Shaping a nanobody against a PadR-family protein

The target is a PadR N-terminal domain-containing protein from the Terrabacteria group, a member of a family of bacterial transcription regulators. The site comprises two alanine-rich stretches of helix with their adjoining loops and a short strand. Every structure and binding outcome here comes from computation, and none has been measured.

The target sequence: MVDELGRWAEPGLLVLASLADGDKHGYAITNDVAEQVGVSLGPGTLYAALSRLEERGLIEGLPAEGRRRPYRLTAAGAAELSAQASRMQRLATLSLGRLRMASA

The starting binder, a 113-residue nanobody: DVQLVESGGGLVQPGGSLRLSCAASESSLGPYFMAWYRQGPGEQRELVAVIGRRGSTSYADSVKGRFTISRDNAKNMVYLLMSNLRPEDTAVYYCNRLDSGPWGQGTQVTVSS

In silico complex, binder last:
């Protein structure tokens, strides 16, 4: 039940957020998301999200460094992250404000 | 704190062109996603264009193909080249780091026949 609400933090959004402060390969993204947000992205979920985001031009893959390919947030990805974060912030502000207003 | 000064706005006929400039005086813009926003009369401020740290770009659908954002990190400048201007492009234009505030005065662009 509580897990259903956790799906609002879609894997794609978490990946974009992780890449906002620098280029990372998949393992570093997984660690960052787990540490900062407390969400464990499995390898299949992570690489499906990376593939989808790259296909949409929201991230770009960089030349591999050994076995691992780093990714970079594009301007389009940053714009999408900004739009989604702003929408979430408005919902949070609305929700908390309504809970605080006990009388009319 | 980064202080940003927008310039290059003015009155132009439909179909005309303008180049807006954004200068920073105290801090390097290089580490940041930089953006142009605009706000028409009685409207909410909207994101127009974004440029990444390494030069990737993104545009609002309403300006795609007509506007070009660019940056010159050595000169600490960001630009917006606006071509084929339309009356609906009339607005105050603001430059800032993506999702940063506070906002400066902006530069007025007026497209009128």
């Amino acid at each position: 039940m509580v897990d259903e609400l956790g799906r609002w933090a879609e894997p794609g959004l978490l990946v974009l957020a992780s890449l906002a402060d620098g280029d990372k390969h998949g393992y570093a993204i997984t660690n960052d998301v787990a540490e900062q947000v407390g969400v464990s992205l499995g390898p299949g979920t992570l690489y499906a999200a990376l593939s989808r985001l790259e296909e949409r031009g929201l991230i770009e893959g960089l030349p591999a460094e050994g076995r691992r390919r780093p990714y970079r947030l594009t301007a389009a990805g940053a714009a999408e992250l900004s739009a989604q974060a702003s929408r979430m912030q408005r919902l949070a502000t609305l929700s908390l404000g309504r809970l605080r207003m006990a009388s009319a | 704190d980064v202080q940003l000064v927008e310039s290059g706005g003015g009155l132009v006929q439909p179909g005309g062109s303008l180049r807006l400039s954004c200068a920073a005086s105290e801090s390097s813009l290089g580490p940041y996603f930089m953006a142009w926003y605009r706000q028409g009369p009685g409207e909410q401020r909207e994101l127009v264009a974004v440029i990444g740290r390494r030069g990737s770009t993104s545009y609002a659908d309403s300006v795609k193909g007509r506007f070009t954002i660019s940056r010159d990190n050595a000169k600490n400048m960001v630009y917006l080249l606006m071509s084929n201007l339309r009356p609906e492009d009339t607005a105050v234009y603001y430059c800032n780091r993506l999702d940063s505030g506070p906002w400066g005065q902006g530069t007025q662009v007026t497209v009128s026949s």

Numbering runs sequentially along each chain, without an antibody numbering scheme. The residues we change belong to the binder, and those they contact belong to the target. Each step is compared with the parent sequence, the best design so far.

Step 1 makes F33I, S58G and D99T. F33 in CDR1 rests on target L73, A75 and A78, S58 in CDR2 meets A75 and A76, and D99 in CDR3 hydrogen-bonds to S82. These changes would impair predicted recognition of the target. True?

Prediction: True, and severely. No reliable binding arrangement emerges. Losing an aromatic ring from a hydrophobic patch may matter, but all three loops change at once. The parent stays.

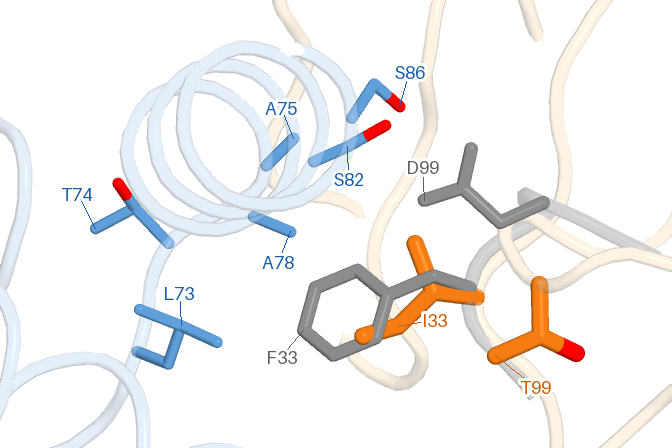
F33I and D99T overlaid on the parent's pose near target L73, A75, A78 and S82, with old side chains gray, new ones orange and target residues blue. In every panel, a dashed line is a polar contact in that particular model; the text goes by what most predictions agree on, which may be fewer bonds.

Step 2 makes R53Q and L98G. R53 in CDR2 hydrogen-bonds to the backbone of target A20, and L98 in CDR3 lies against A78 and S82. A colleague expects poorer binding than the parent's. Do you agree?

Prediction: Your colleague's view holds, by a wide margin. The variant cannot be placed with confidence. Glutamine has less reach than arginine and glycine removes leucine's hydrophobic surface, so either could be responsible.

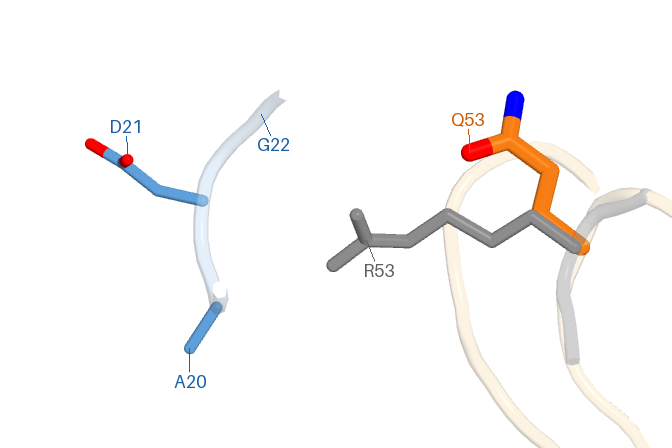
R53Q overlaid on the parent's pose beside target A20, D21 and G22.

Step 3 makes R53Y, S58N and L98M, at the residues meeting the target's A20 backbone, A75 and A76, and A78 and S82, respectively. Would this strengthen the modelled grip?

Prediction: No, it weakens it greatly. The position on the target is uncertain. Methionine keeps position 98 hydrophobic, but that is not enough to preserve binding in this combination.

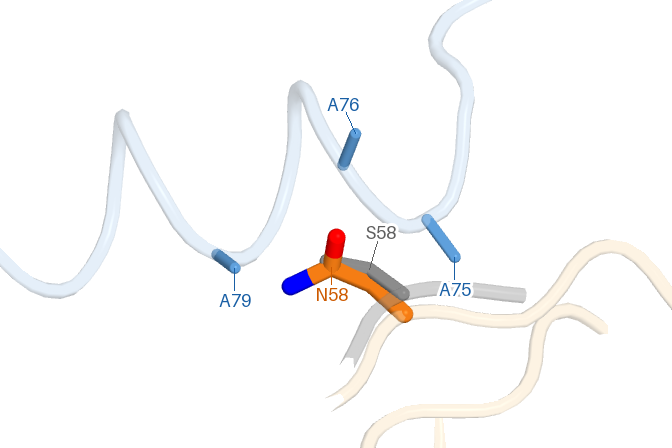
S58N beside target A75, A76 and A79.

Step 4 makes F33K and L98H, replacing two hydrophobic side chains that share target A78. Is predicted binding better, worse or the same?

Prediction: Much worse, with no trustworthy model of the complex. Burying charged or polar groups against alanine and leucine costs them their water and offers little in return, a plausible explanation here.

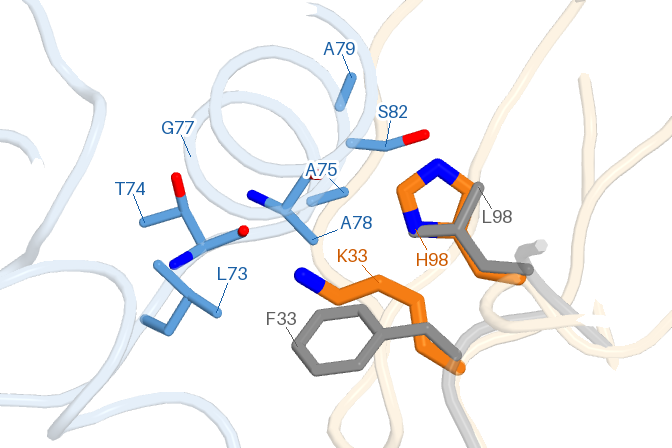
F33K and L98H overlaid on the parent's pose near target L73, A75, A78 and S82.

Step 5 makes F33T, R54Y and S56N. F33 covers the patch around target A75. In CDR2, R54 lies against the similarly charged target R72, while S56 touches T74 and hydrogen-bonds to the A75 backbone. Is the variant predicted to bind more tightly?

Prediction: No, far less tightly, and its placement is unreliable. Any relief of charge repulsion may be outweighed by losing the ring at 33 or disturbing the bond at 56.

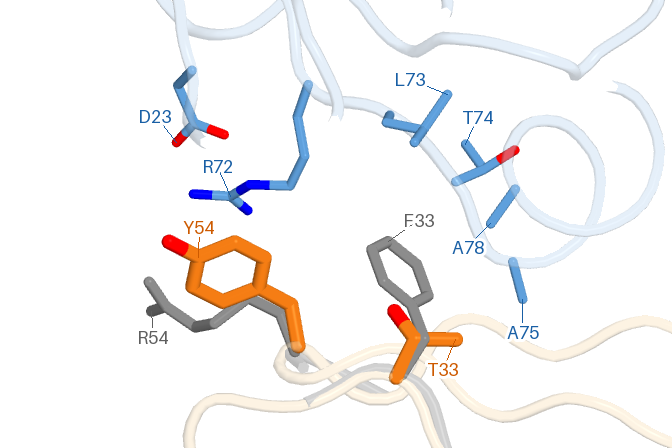
F33T and R54Y overlaid on the parent's pose near target R72, L73, A75 and A78.

Step 6 makes R54E and D99G. R54 faces target R72, and D99 hydrogen-bonds to S82. Which label do you expect: beneficial, detrimental or neutral?

Prediction: Beneficial. E54 still lies against R72, G99 only grazes S82, and binder S56 loses its contact with T74. Removing the repulsion between two arginines is the likely gain, although no salt bridge appears and D99G may contribute. Both changes enter the parent sequence.

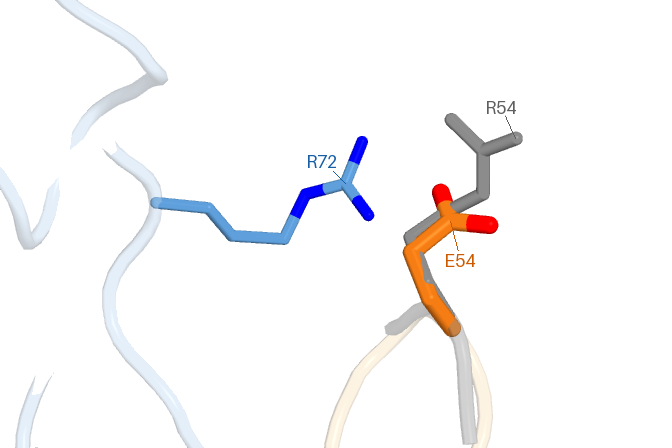
R54E beside target R72.

Step 7 makes S56W and S58Y. S56 hydrogen-bonds to the backbone of target A75, and S58 touches A75 and A76. These changes would impair predicted recognition. True?

Prediction: True, and heavily. No dependable binding arrangement is found. Tryptophan may be too bulky to sit so near the target backbone, though this pair cannot separate the two effects. The parent stays.

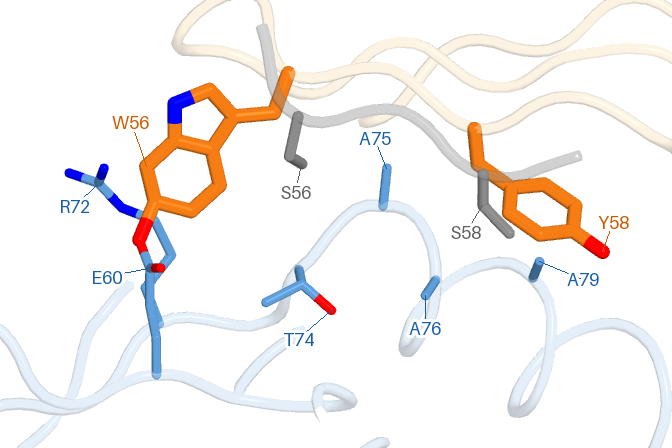
S56W and S58Y near target T74, A75, A76 and A79.

Step 8 makes F33W, V50I and S58I. F33 now spans target L73, T74, A75 and A78, V50 in CDR2 touches A75, and S58 meets A75 and A76. My colleague expects this variant to bind more poorly. What is your opinion?

Prediction: It does bind far more poorly, and the model cannot settle where it sits. Three larger side chains around one alanine may crowd a surface that already fits closely.

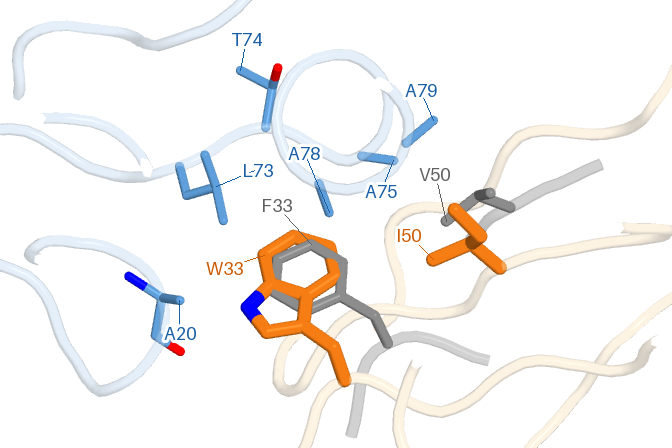
F33W and V50I near target L73, T74, A75 and A78.

Step 9 makes G52V and R53N in CDR2. G52 skims target A75, and in this parent R53 only brushes L19, A20 and G22. Would the modelled grip strengthen?

Prediction: No, it weakens sharply. V52 settles against A75, but binder F33 loses that same alanine, and N53 holds no lasting contact. Valine seems to displace a useful neighbour, while asparagine is probably too short to reach the target.

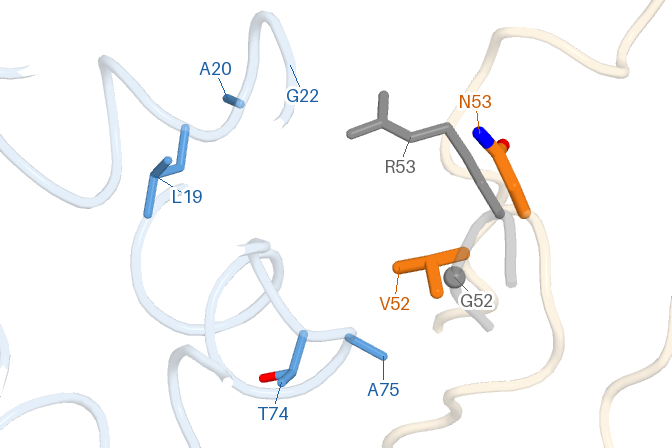
G52V and R53N near target L19, A20, G22 and A75.

Step 10 makes G52R, S56W and S58W. All three original residues lie by target A75, with S56 bonded to its backbone. Do you expect better, worse or the same binding?

Prediction: Far worse, without a credible placement. Three very large side chains replacing glycine and serines probably keep CDR2 from approaching the helix.

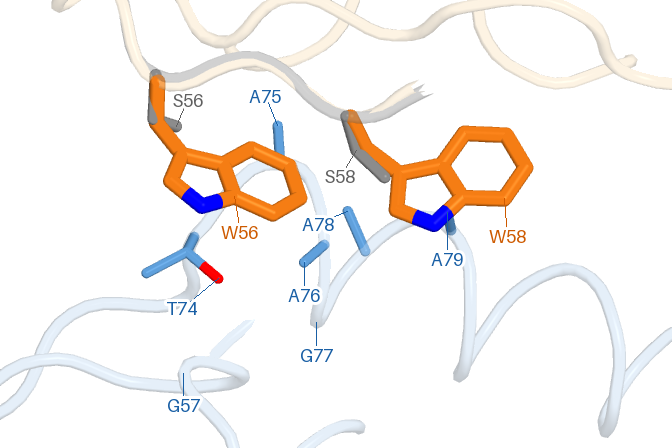
S56W and S58W overlaid on the parent's pose near target T74, A75, A76 and A79.

Step 11 makes F33W and G52R. F33 covers target L73, T74, A75 and A78, and G52 lightly meets A75. Does the variant bind more tightly in the model?

Prediction: No, much less tightly, and the complex is poorly defined. Each change has already appeared in another costly combination, which suggests limited room here without showing which is responsible.

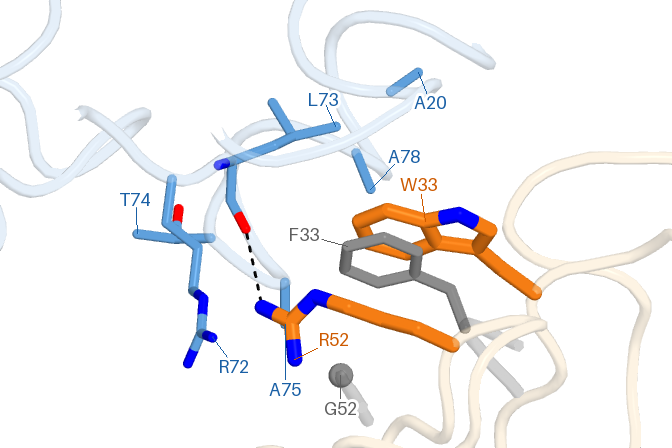
F33W and G52R near target R72, L73, A75 and A78.

Step 12 makes L29I, G30S and S56D. L29 and G30 in CDR1 have no lasting target contact, while S56 hydrogen-bonds to the backbone of target A75. Is the expected effect beneficial, detrimental or neutral?

Prediction: Beneficial. D56 keeps the hydrogen bond and also nestles against A75. A carboxylate suits the exposed backbone NH groups at the start of a helix, which may explain the gain. I29 and S30 remain off the interface but could influence loop shape. All three are carried forward.

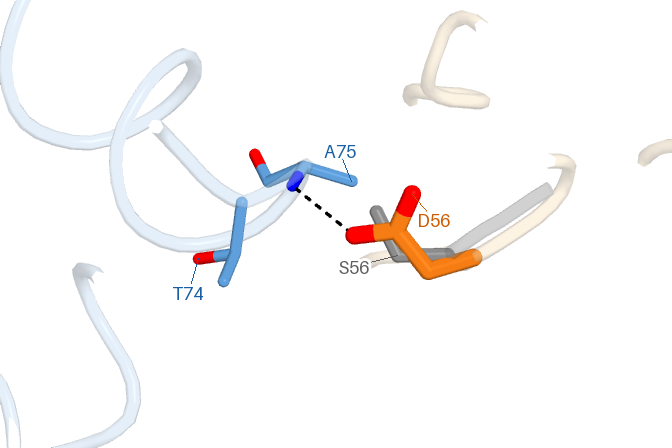
S56D beside target T74 and A75.

Step 13 makes I51Y and L98V. I51 in CDR2 grazes target A75, and L98 rests on A78 and S82. These changes would impair predicted recognition. True?

Prediction: Not true; recognition stays about steady. Y51 remains marginal, and V98 only brushes A78 and S82. A smaller hydrophobic residue seems tolerable at 98, at least alongside Y51. Neither change is kept.

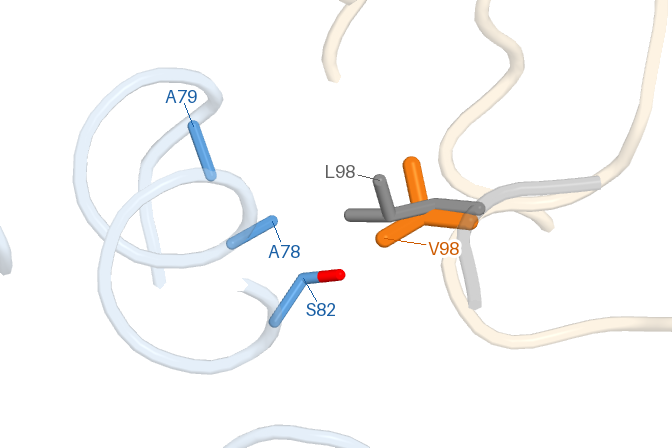
L98V near target A78, A79 and S82.

Step 14 makes T57V and L98N. T57 in CDR2 skims target A75, while L98 covers A78 and S82. My colleague expects poorer binding. Would you?

Prediction: Yes, much poorer. V57 remains peripheral. N98 touches A78 and hydrogen-bonds to its backbone, while its own backbone bonds to S82, as does the binder's framework residue Y37. These contacts do not explain the loss, though new hydrogen bonds may fail to repay the cost of burying a polar group.

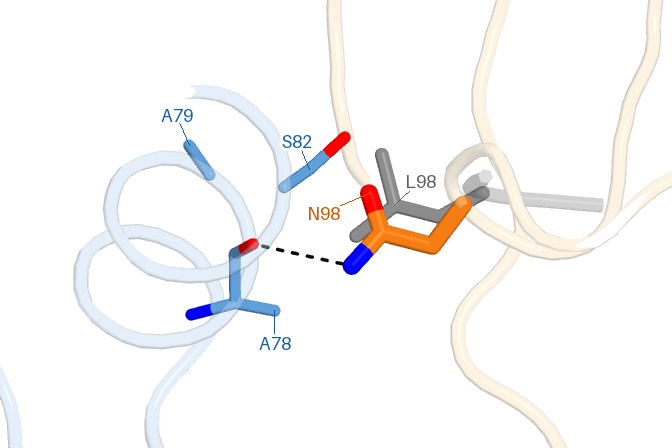
L98N near target A78, A79 and S82.

Step 15 makes E54M, T57R and G99L. E54 lies against target R72, and T57 and G99 lightly touch A75 and S82, respectively. Would this strengthen the modelled grip?

Prediction: No, it weakens it, though not drastically. M54 keeps the R72 contact, R57 stays marginal and L99 gains a firmer contact with S82. Losing a polar partner for R72 while adding a positive charge to CDR2 may be the cost. The parent stays.

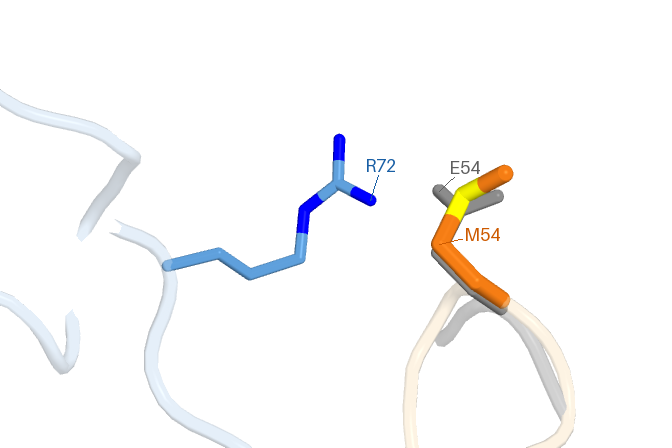
E54M beside target R72.

Step 16 makes G52D, S58D and G99N. G52 grazes target A75, S58 meets A75 and A76, and G99 grazes S82. Is predicted binding better, worse or the same?

Prediction: Far worse, with no convincing placement. The new aspartates would face alanine methyl groups and lie near the binder's acidic E54 and D56, so charge burial and repulsion are both plausible.

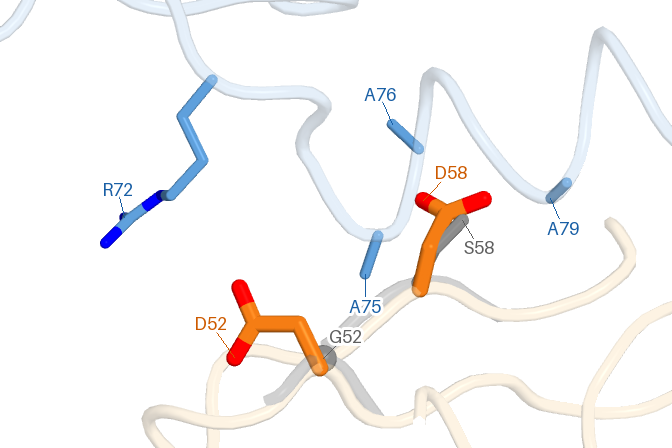
G52D and S58D near target R72, A75, A76 and A79.

Step 17 makes E54H and S58Y. E54 rests against target R72, and S58 against A75 and A76. Is the variant predicted to bind more tightly?

Prediction: Yes, more tightly. H54 keeps the R72 contact and adds a hydrogen bond, while Y58 spreads across A75, A76 and A79. A flat ring plausibly suits this low alanine surface, though either change could supply the gain. Since S58Y also appeared in step 7, S56W becomes the likelier cause of that loss. Both changes join the parent sequence.

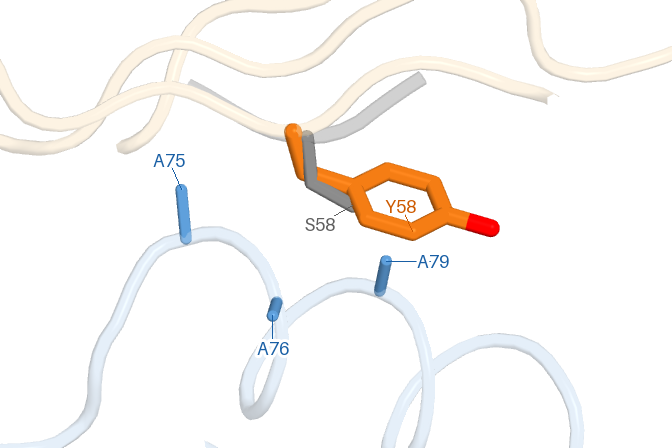
S58Y beside target A75, A76 and A79.

Step 18 makes D56E and G99W. D56 lies against target A75 and bonds to its backbone, and G99 skims S82. Which label do you expect: beneficial, detrimental or neutral?

Prediction: Strongly detrimental. E56 still touches A75 but loses the hydrogen bond, and W99 reaches A20 and L81. Glutamate's extra carbon probably misplaces the carboxylate, and tryptophan's bulk may also disturb the fit.

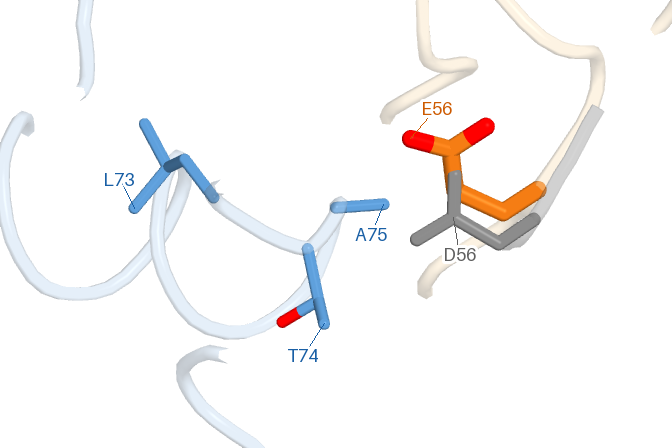
D56E near target L73, T74 and A75.

Step 19 makes L98Y and G99Y. L98 rests on target A78 and S82, and G99 brushes S82. These changes would impair predicted recognition. True?

Prediction: True, and greatly. Y98 keeps both contacts and hydrogen-bonds to the backbone of A78 and A79, while Y99 bonds to Q89. The contacts alone do not account for the loss; adjacent rings may strain this short loop.

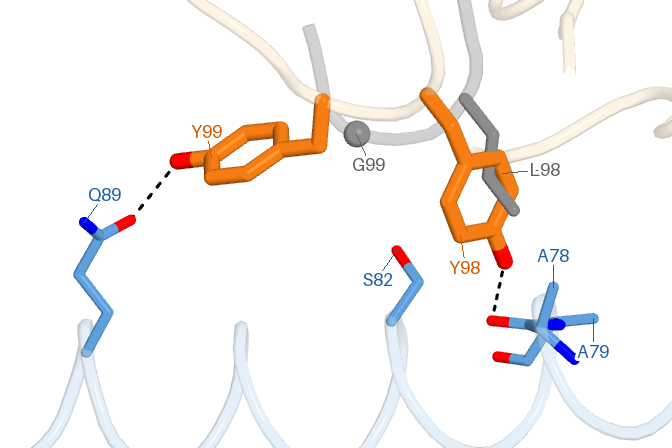
L98Y and G99Y near target A78, A79, S82 and Q89.

The best design is therefore the one from step 17, carrying L29I, G30S, R54H, S56D, S58Y and D99G relative to the start. It is predicted to bind far better than the starting nanobody, with a confidently modelled interface.

Its sequence: DVQLVESGGGLVQPGGSLRLSCAASESSISPYFMAWYRQGPGEQRELVAVIGRHGDTYYADSVKGRFTISRDNAKNMVYLLMSNLRPEDTAVYYCNRLGSGPWGQGTQVTVSS

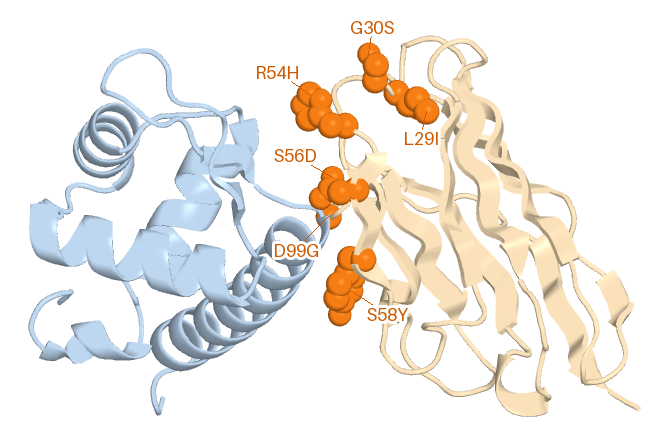
The final complex, with the target pale blue, the binder pale orange and side chains that differ from the start as orange spheres.

What, then, does this target want? The predictions favor a close, largely nonpolar cover for its alanine-rich helix. Binder F33 lies on target L73, A75 and A78, V50 on A75, Y58 across A75, A76 and A79, framework L47 on A79, and L98 on A78 and S82. Position 98 appears to suit a modest aliphatic side chain, and every combination replacing F33 fares much worse.

Around that cover, the predictions favor well-placed polar groups: the long R53 reaching the target's A20 backbone, the short D56 meeting the A75 backbone, and histidine or glutamate at 54 in place of an arginine facing R72. They favor glycine at 52 and 99, and disfavor bulk at 56, charges against the alanines and extra hydrogen bonds bought at the expense of hydrophobic fit. Because the changes always come in groups, each preference for a single position remains an inference.